The site on this bacterial GIY-YIG nuclease family protein mixes exposed valine, isoleucine and aromatic side chains with many arginines and lysines. A binder therefore had to cover nonpolar surface while accommodating the charges around it. All structures and binding outcomes were computed, not measured.

Target sequence: MRTCYVYILSSQTRTLYVGVTSDLSRRMAEHRAKIGSRFAAKYNVTRLVHVESFDSISEAIIREKQIKGWRRSKKLALIRMHNPRWRDLADEP

Starting design, a 93-residue helical minibinder: DELLELYERAGRDPEGIASFMRRALIALSEEAKRRSSPELEAIVEQLFEIYERVLEALEEEGEEDEEEAERAYESLFEEFYRPLAMFRELARQ

Predicted complex (target, then binder):
């Protein structure tokens, strides 16, 4: 059973993308290579600014839908709570 | 089949297609766990990867021709339906 992840990507202008995946490393590599999402490629939405992990596909999908439905300001507040410097979390060990 | 009727009712609404897939994934993930079946879990992982692609398509909808987007959703739904049908067949055995 793989761990599932809900994540938020950001561009330099803080355009946000909310996603879910069972393989975070593969997914981040795809976004950096601009494969799999034309939206992310077009707006250079590649910085991983938020990640949550789950042991259950059900929990991950529910959380992703919840976050995707939030207003932009609430998404920004979530990111600022744990990543106020807007670091790319994919660059961390 | 009832799946075709559900697709038709939701077919002009990309969020309706995603909602169907979300509900199916939650139910099938729980069933696969309950049965402790590696074969069923593998199918659920396959379905989850298709769902990831549907979510990406939702983000791209406003950037492309609506007719092309609808064909893409129909294609993704057909890809989703095959493993779903296999899950149901295996779960009955």
């Amino acid at each position: 059973m793989r761990t599932c992840y809900v994540y938020i990507l950001s561009s330099q202008t803080r355009t946000l993308y909310v996603g879910v995946t069972s393989d975070l490393s593969r997914r981040m590599a795809e976004h950096r290579a601009k494969i799999g999402s034309r939206f992310a490629a077009k707006y250079n939405v590649t910085r991983l600014v938020h990640v949550e992990s789950f042991d259950s596909i059900s929990e991950a999908i529910i959380r992703e839908k919840q976050i995707k439905g939030w207003r932009r300001s609430k998404k920004l507040a979530l990111i600022r709570m744990h990543n106020p410097r807007w670091r790319d979390l994919a660059d961390e060990p | 089949d009832e799946l075709l009727e559900l697709y038709e009712r939701a077919g002009r609404d990309p969020e309706g297609i995603a909602s169907f897939m979300r509900r199916a994934l939650i139910a099938l993930s729980e069933e696969a766990k309950r049965r402790s079946s590696p074969e069923l879990e593998a199918i659920v992982e396959q379905l989850f990867e298709i769902y990831e692609r549907v979510l990406e398509a939702l983000e791209e909808e406003g950037e492309e021709d609506e007719e092309e987007a609808e064909r893409a959703y129909e294609s993704l739904f057909e890809e989703f339906y095959r493993p779903l049908a296999m899950f149901r067949e295996l779960a009955r055995q």

Each round mutated the working design, initially this starting sequence, and was compared with it. Mutated residues belong to the binder, and the partners they touched belong to the target.

## Round 1

In p.Tyr51Lys + p.Glu60Arg + p.Glu63Pro, all in helix 3, the original residues contacted target Val20 and Ile61, Arg38 and Phe39, and Tyr43, respectively. The variant was predicted to bind more weakly and was dropped. No reliable complex emerged; added positive charge near a basic surface and a helical proline were both plausible causes.

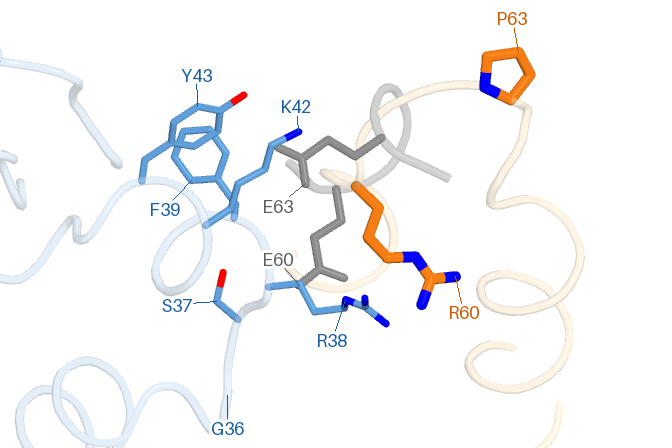
The p.Glu60Arg + p.Glu63Pro sites near target Arg38, Phe39 and Tyr43, with old side chains gray, new ones orange and target residues blue. In every panel, a dashed line is a polar contact in that particular model; the text counts only contacts that most of the models share.

## Round 2

The mutations were p.Leu28Ser + p.Glu56Asp + p.Glu59Ala. Leu28 had no lasting contact, while both glutamates lay against target Tyr17, with Glu56 salt-bridged to Arg27 and Glu59 to Lys68. Computed binding was essentially unchanged, and the working design stayed. Asp56 kept its bridge and hydrogen-bonded to Tyr17, perhaps offsetting the bridge that Ala59 lost.

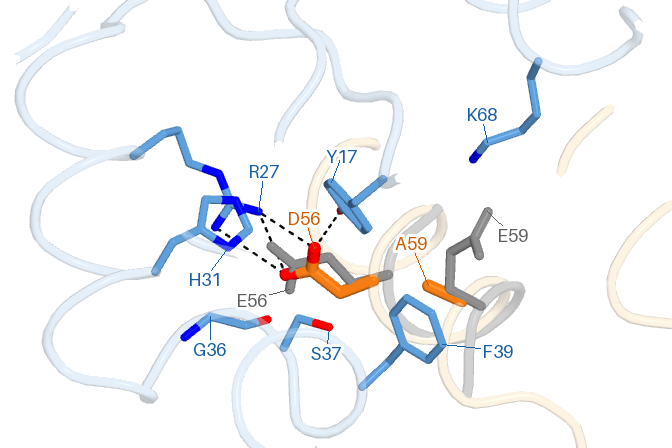
The p.Glu56Asp + p.Glu59Ala sites with target Tyr17, Arg27 and Lys68.

## Round 3

With p.Glu59Ile + p.Glu63Asp, the contacts at stake were those of Glu59 with target Tyr17, Phe39 and Lys68, and the hydrogen bond from Glu63 to Tyr43. The variant performed comparably in silico and was not adopted. Both positions lost those contacts, suggesting that this end of helix 3 contributed little.

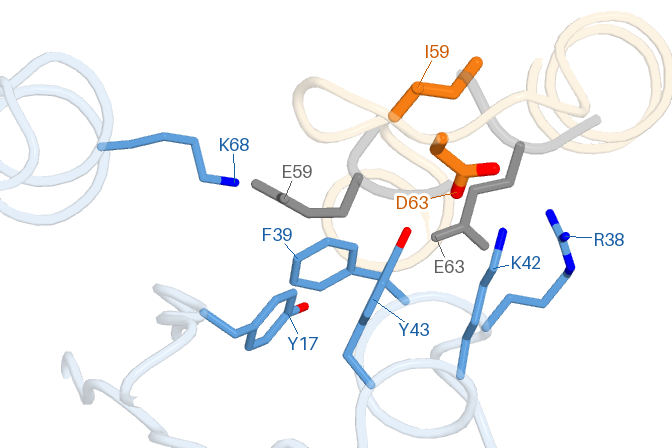
The p.Glu59Ile + p.Glu63Asp sites with target Tyr17, Phe39 and Tyr43.

## Round 4

Before p.Glu5Asp + p.Glu45Tyr + p.Glu56Asp, Glu5 was off the interface, Glu45 grazed target Arg2, and Glu56 paired with Arg27. This variant was predicted to bind more tightly and became the working design. Tyr45 covered target Met1, Arg2, Ser22 and Ile57 and hydrogen-bonded to the Arg2 backbone, while Asp56 again bonded to Tyr17. The extra surface under the aromatic ring was the likeliest benefit, although no variant isolated it.

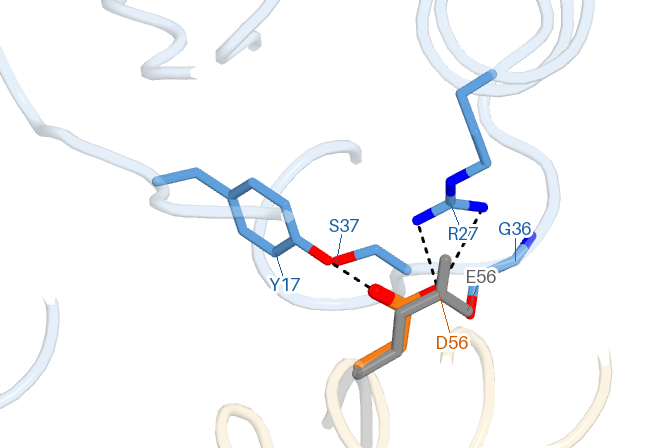
The p.Glu56Asp site with target Tyr17 and Arg27.

## Round 5

The set p.Ile26Glu + p.Val44Phe + p.Asp56Lys replaced residues resting on target Ser58 and Ile62, brushing Ile57, and bridging to Arg27, respectively. Computed binding went down sharply, and the set was rejected. The placement became uncertain, possibly because Glu26 brought charge to a nonpolar contact and Lys56 faced an arginine.

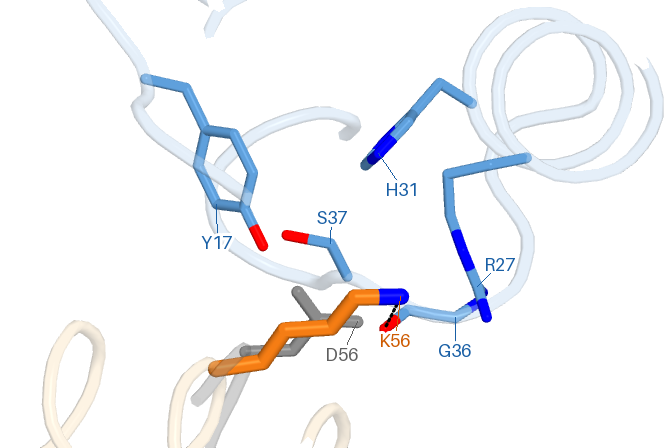
The p.Asp56Lys site with target Tyr17, Arg27 and His31.

## Round 6

Neither residue altered by p.Ser19Asp + p.Glu70Gln touched the target consistently. The pair was expected to make little difference and was left out. Both replacements likewise stayed clear of the interface.

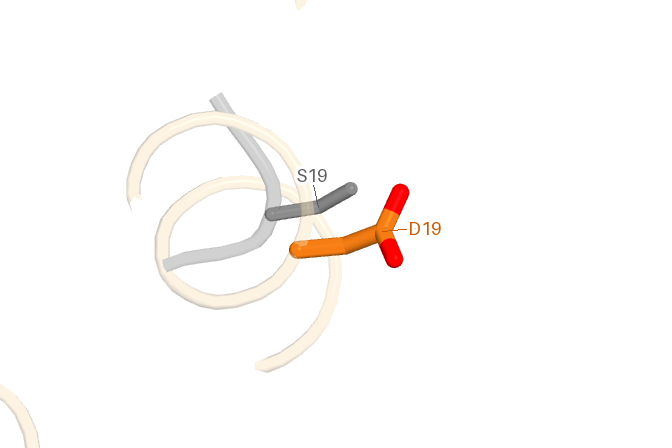
The p.Ser19Asp site, with no target residue close enough to draw.

## Round 7

In p.Ser29Met + p.Phe48Tyr + p.Leu55Ile, Ser29 had hydrogen-bonded to target Ser58 and Leu55 had made only glancing contacts. Phe48 had sat against target Cys4, Val20, Thr21, Ser22, Ile57 and Ile61. The variant underperformed badly in silico and was discarded. No dependable binding mode was found; a hydroxyl may have been costly in the largely nonpolar patch around position 48.

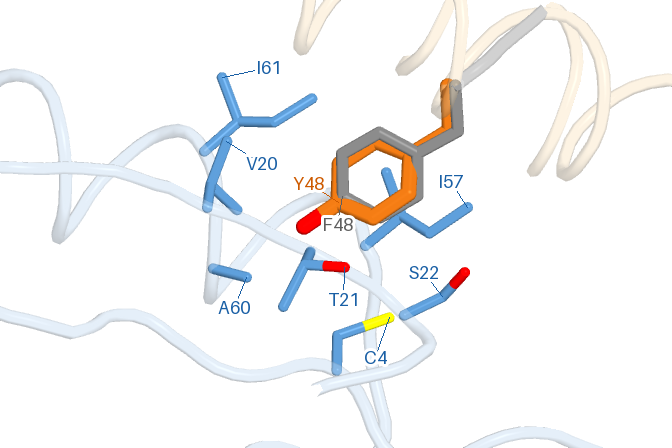
The p.Phe48Tyr site with target Val20, Ile57 and Ile61.

## Round 8

The combination p.Phe48Tyr + p.Glu52Asn + p.Glu68Asp altered the same phenylalanine, along with Glu52, which bonded to target Thr21, Ser22, Arg26 and Arg27, and Glu68, which skimmed Arg38. It was predicted to bind far more weakly and was dropped. The complex was again uncertain. Neutral Asn52 could not form salt bridges, which may have added to any cost of Tyr48.

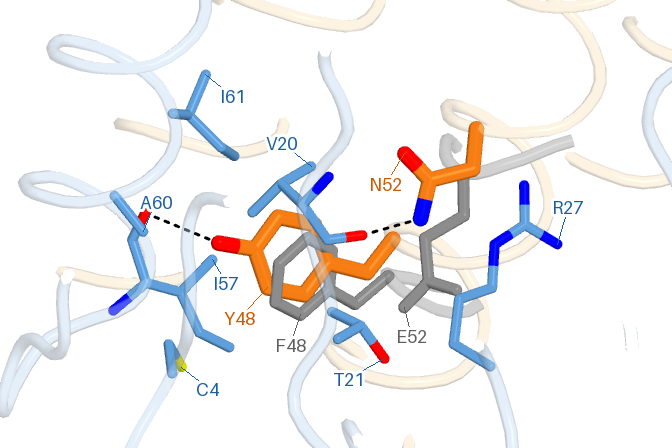
The p.Phe48Tyr + p.Glu52Asn sites with target Val20, Thr21 and Arg27.

## Round 9

The pair p.Phe48Tyr + p.Asp56Asn changed the ring over target Val20 and Ile57 and the acid linking Tyr17 and Arg27. Computed binding went down steeply, so neither was kept. With no trustworthy placement, the effects of the added hydroxyl and the lost charge could not be separated.

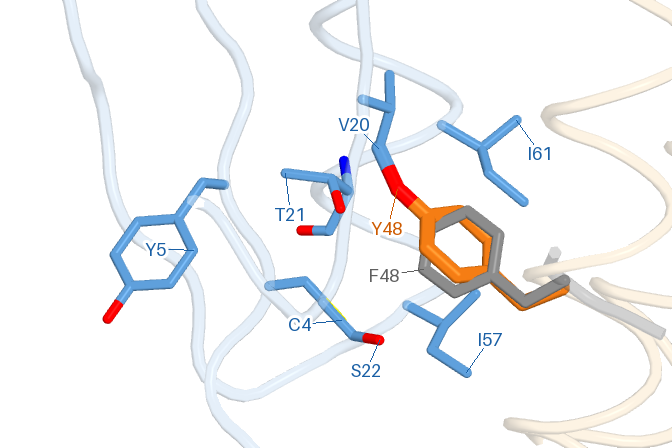
The p.Phe48Tyr site with target Cys4, Val20 and Ile57.

## Round 10

None of the residues replaced in p.Ser19Asp + p.Glu63Asp + p.Glu64Met held a stable target contact. The variant outperformed the working design in silico and succeeded it. Asp19 now formed a salt bridge with target Lys65, and binder Glu30 hydrogen-bonded to Ser58, while Asp63 and Met64 stayed unengaged. Because Asp19 had made no such bridge in round 6, the contacts explained the gain only partly.

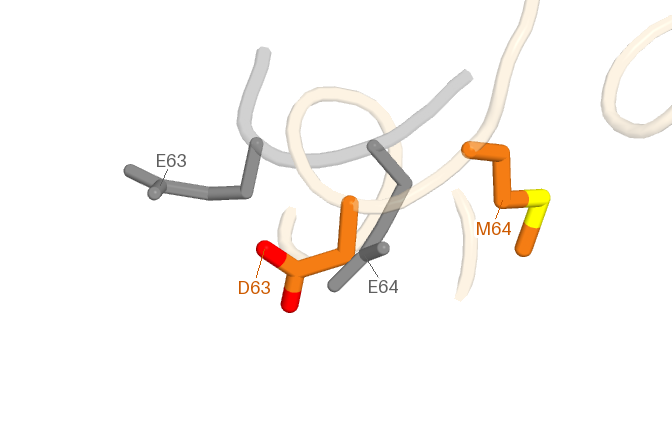
The p.Glu63Asp + p.Glu64Met sites, with the old binder laid onto the new pose and no target residue close enough to draw.

## Round 11

Ahead of p.Phe48Asn + p.Asp56Pro + p.Glu60Leu, Phe48 covered the target Val20 patch, Asp56 bonded to Tyr17, Arg27 and Lys34, and Glu60 just reached Lys34. The mutations were expected to hurt severely and were rejected. No credible complex resulted, consistent with lost nonpolar packing and a proline disturbing helix 3.

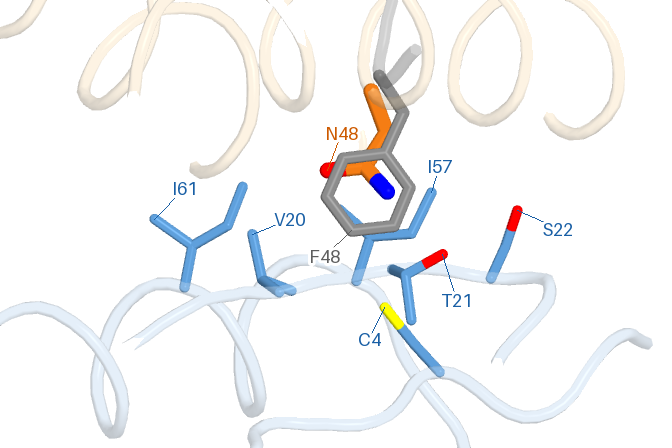
The p.Phe48Asn site with target Val20, Ile57 and Ile61.

## Round 12

In p.Arg22Lys + p.Asp56Tyr, Arg22 had lain against target Ile61 and Lys65, and Asp56 had bridged to Arg27 and Lys34. The variant was predicted to bind much more weakly and was set aside. Lys22 still touched Ile61, and Tyr56 hydrogen-bonded to target Tyr7, Arg27 and His31. These new bonds apparently did not compensate for lost salt bridges or the demands of a bulky ring.

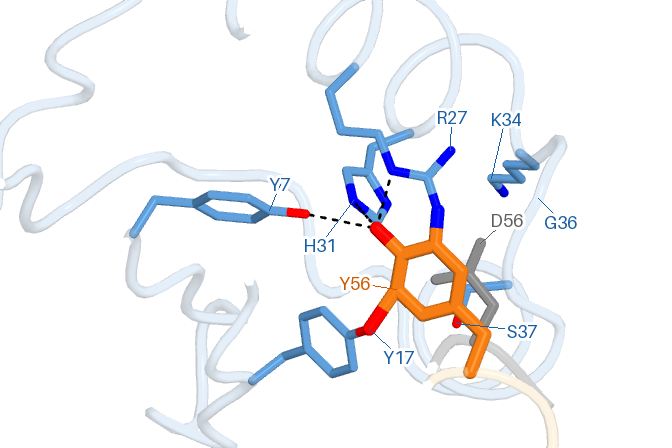
The p.Asp56Tyr site with target Tyr7, Arg27, His31 and Lys34.

## Round 13

The residues changed by p.Arg22Asp + p.Glu41Tyr + p.Tyr45Trp had contacted target Ile61 and Lys65, Met1, and Arg2, Ser22 and Ile57, respectively. Computed binding went down, and the working design stood. Asp22 gained a bridge to Lys65 but left Ile61, Tyr41 made only faint contacts, and Trp45 packed without the backbone hydrogen bond. Those losses probably outweighed the new charge pair.

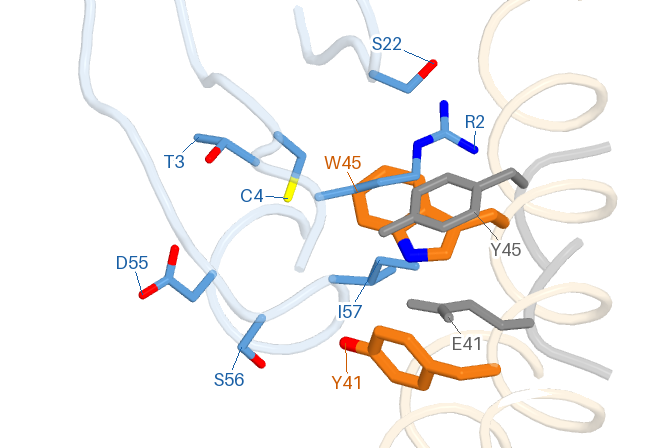
The p.Glu41Tyr + p.Tyr45Trp sites with target Arg2, Ser22 and Ile57.

## Round 14

With p.Ile26Met + p.Ser29Glu + p.Asp56Ile, the affected contacts were Ile26 on target Ser58 and Ile62, Ser29 on Ile57 and Ser58, and Asp56 with Tyr17, Arg27 and Lys34. Predicted binding held about level, and nothing was carried forward. Met26 preserved the packing, and Glu29 hydrogen-bonded along target Ser56 to Ser58, perhaps balancing the polar bonds lost with Ile56. An acid at 56 was thus dispensable in this combination.

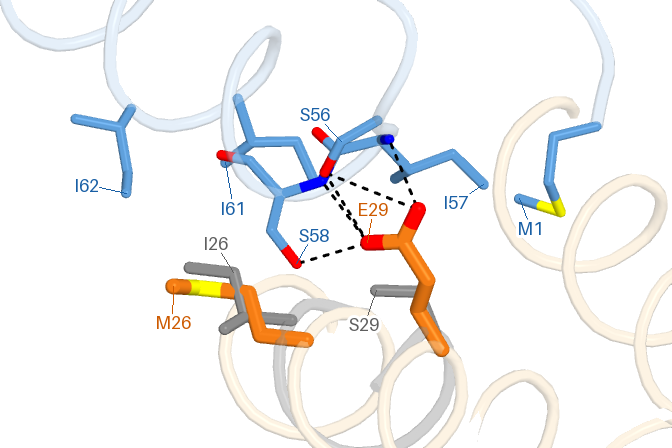
The p.Ile26Met + p.Ser29Glu sites with target Ser56, Ser58 and Ile62.

## Round 15

Before p.Ile26Gly + p.Glu41Met, Ile26 rested on target Ser58 and Ile62, and Glu41 on Met1. The variant underperformed in silico and was dropped. Met41 kept its contact, but Gly26 scarcely reached Ser58, and neighboring hydrogen bonds to that serine vanished. Glycine probably removed useful packing and loosened helix 2.

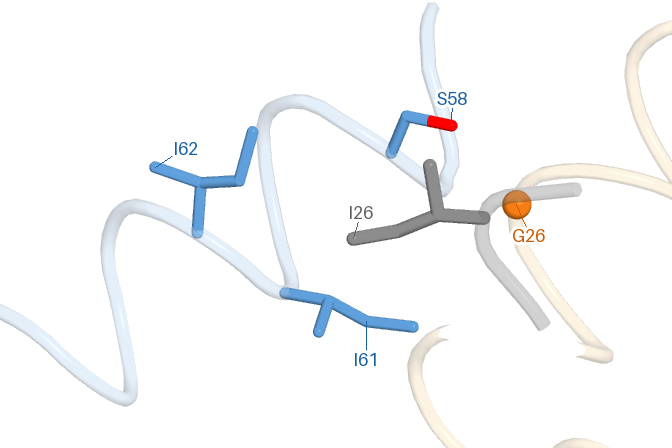
The p.Ile26Gly site with target Ser58, Ile61 and Ile62.

## Round 16

In p.Glu30Asp + p.Phe48Tyr + p.Leu55Ile, Glu30 had hydrogen-bonded to target Ser58, Phe48 had covered the Val20 patch, and Leu55 had touched Glu64. The set was expected to hurt and was not retained. Asp30 lost the hydrogen bond, Ile55 shifted to target Lys68, and Tyr48 kept the packing, hinting that any penalty at 48 lay in accommodating the hydroxyl.

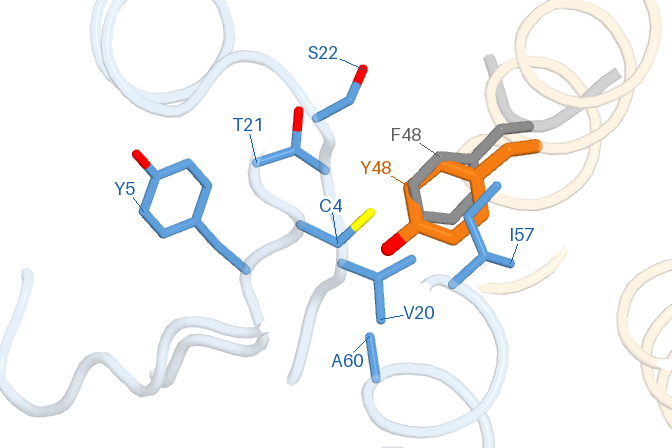
The p.Phe48Tyr site with target Val20, Ser22 and Ile57.

## Round 17

The pair p.Glu30Arg + p.Phe48Leu replaced a hydrogen-bond partner of target Ser58 and the ring spanning Val20 to Ser22, Ile57 and Ile61. Computed binding went up, making this the working design. Arg30 only grazed the target, and Leu48 kept all those contacts except Ile61. Binder Val44 settled on target Ile57, and binder Glu60 bridged to Lys34. The smaller leucine may have allowed a closer fit, though neither mutation was tested alone.

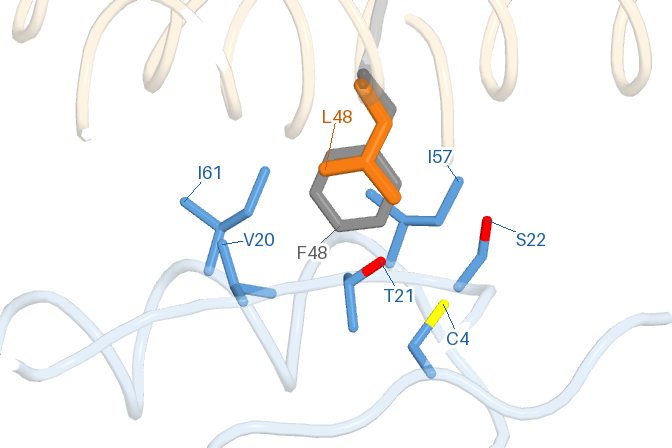
The p.Phe48Leu site with target Val20, Thr21, Ser22 and Ile57.

## Round 18

Prior to p.Tyr45Asp + p.Leu55Met, Tyr45 engaged target Arg2, Ser22 and Ile57, whereas Leu55 made only marginal contacts. The variant was predicted to bind far more weakly and was rejected. Met55 packed against target Tyr17 and Lys68. Asp45 formed a salt bridge with Arg2 but lost the backbone hydrogen bond and the Ser22 and Ile57 packing, probably a poor exchange.

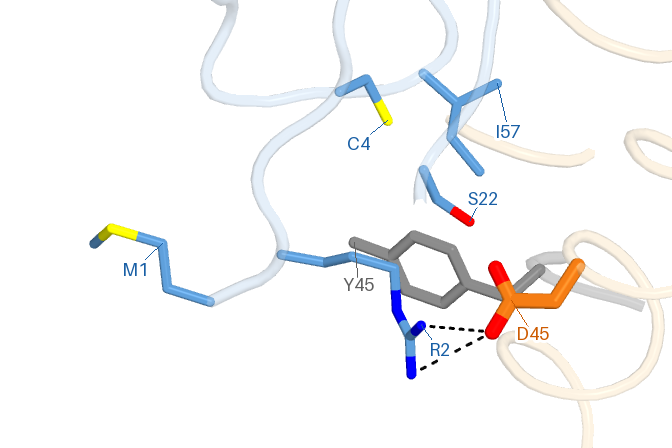
The p.Tyr45Asp site with target Arg2, Ser22 and Ile57.

## What the predictions favored

The best design came from round 17 and carried p.Glu5Asp + p.Ser19Asp + p.Glu30Arg + p.Glu45Tyr + p.Phe48Leu + p.Glu56Asp + p.Glu63Asp + p.Glu64Met. It was predicted to bind far more tightly than the starting design, with a confidently modelled interface.

Final sequence: DELLDLYERAGRDPEGIADFMRRALIALSREAKRRSSPELEAIVYQLLEIYERVLDALEEEGDMDEEEAERAYESLFEEFYRPLAMFRELARQ

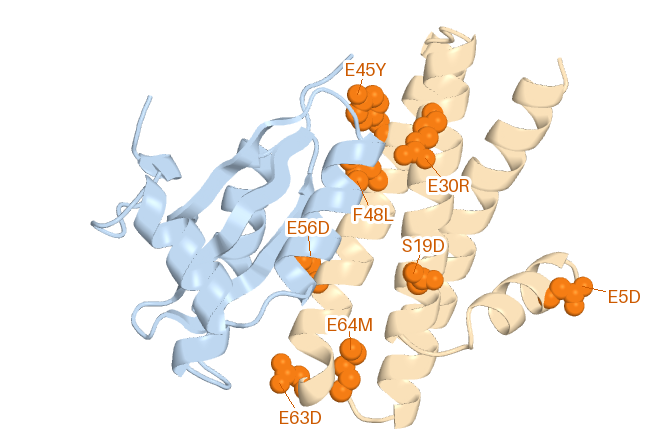
The final complex, with the target pale blue, the binder pale orange and side chains that differ from the start as orange spheres.

Binder helices 2 and 3 carried the interface, and because mutations came in groups, individual preferences remained inferences. The predictions favored nonpolar cover for target Val20, Ile57, Ile61 and Ile62: leucine or phenylalanine at binder position 48, and isoleucine or methionine at 26, supported by Leu25, Val44 and Tyr51. At 45 they favored tyrosine, which combined packing with a hydrogen bond to the target Arg2 backbone. Binder Glu52, Asp56 and Glu60 complemented the basic cluster of target Arg26, Arg27 and Lys34, although isoleucine at 56 was tolerated in one combination.

The predictions argued against tyrosine or asparagine at 48, glycine or glutamate at 26, lysine or tyrosine at 56, and proline in helix 3. They also disfavored giving up packing at 22 or 45 for a single salt bridge.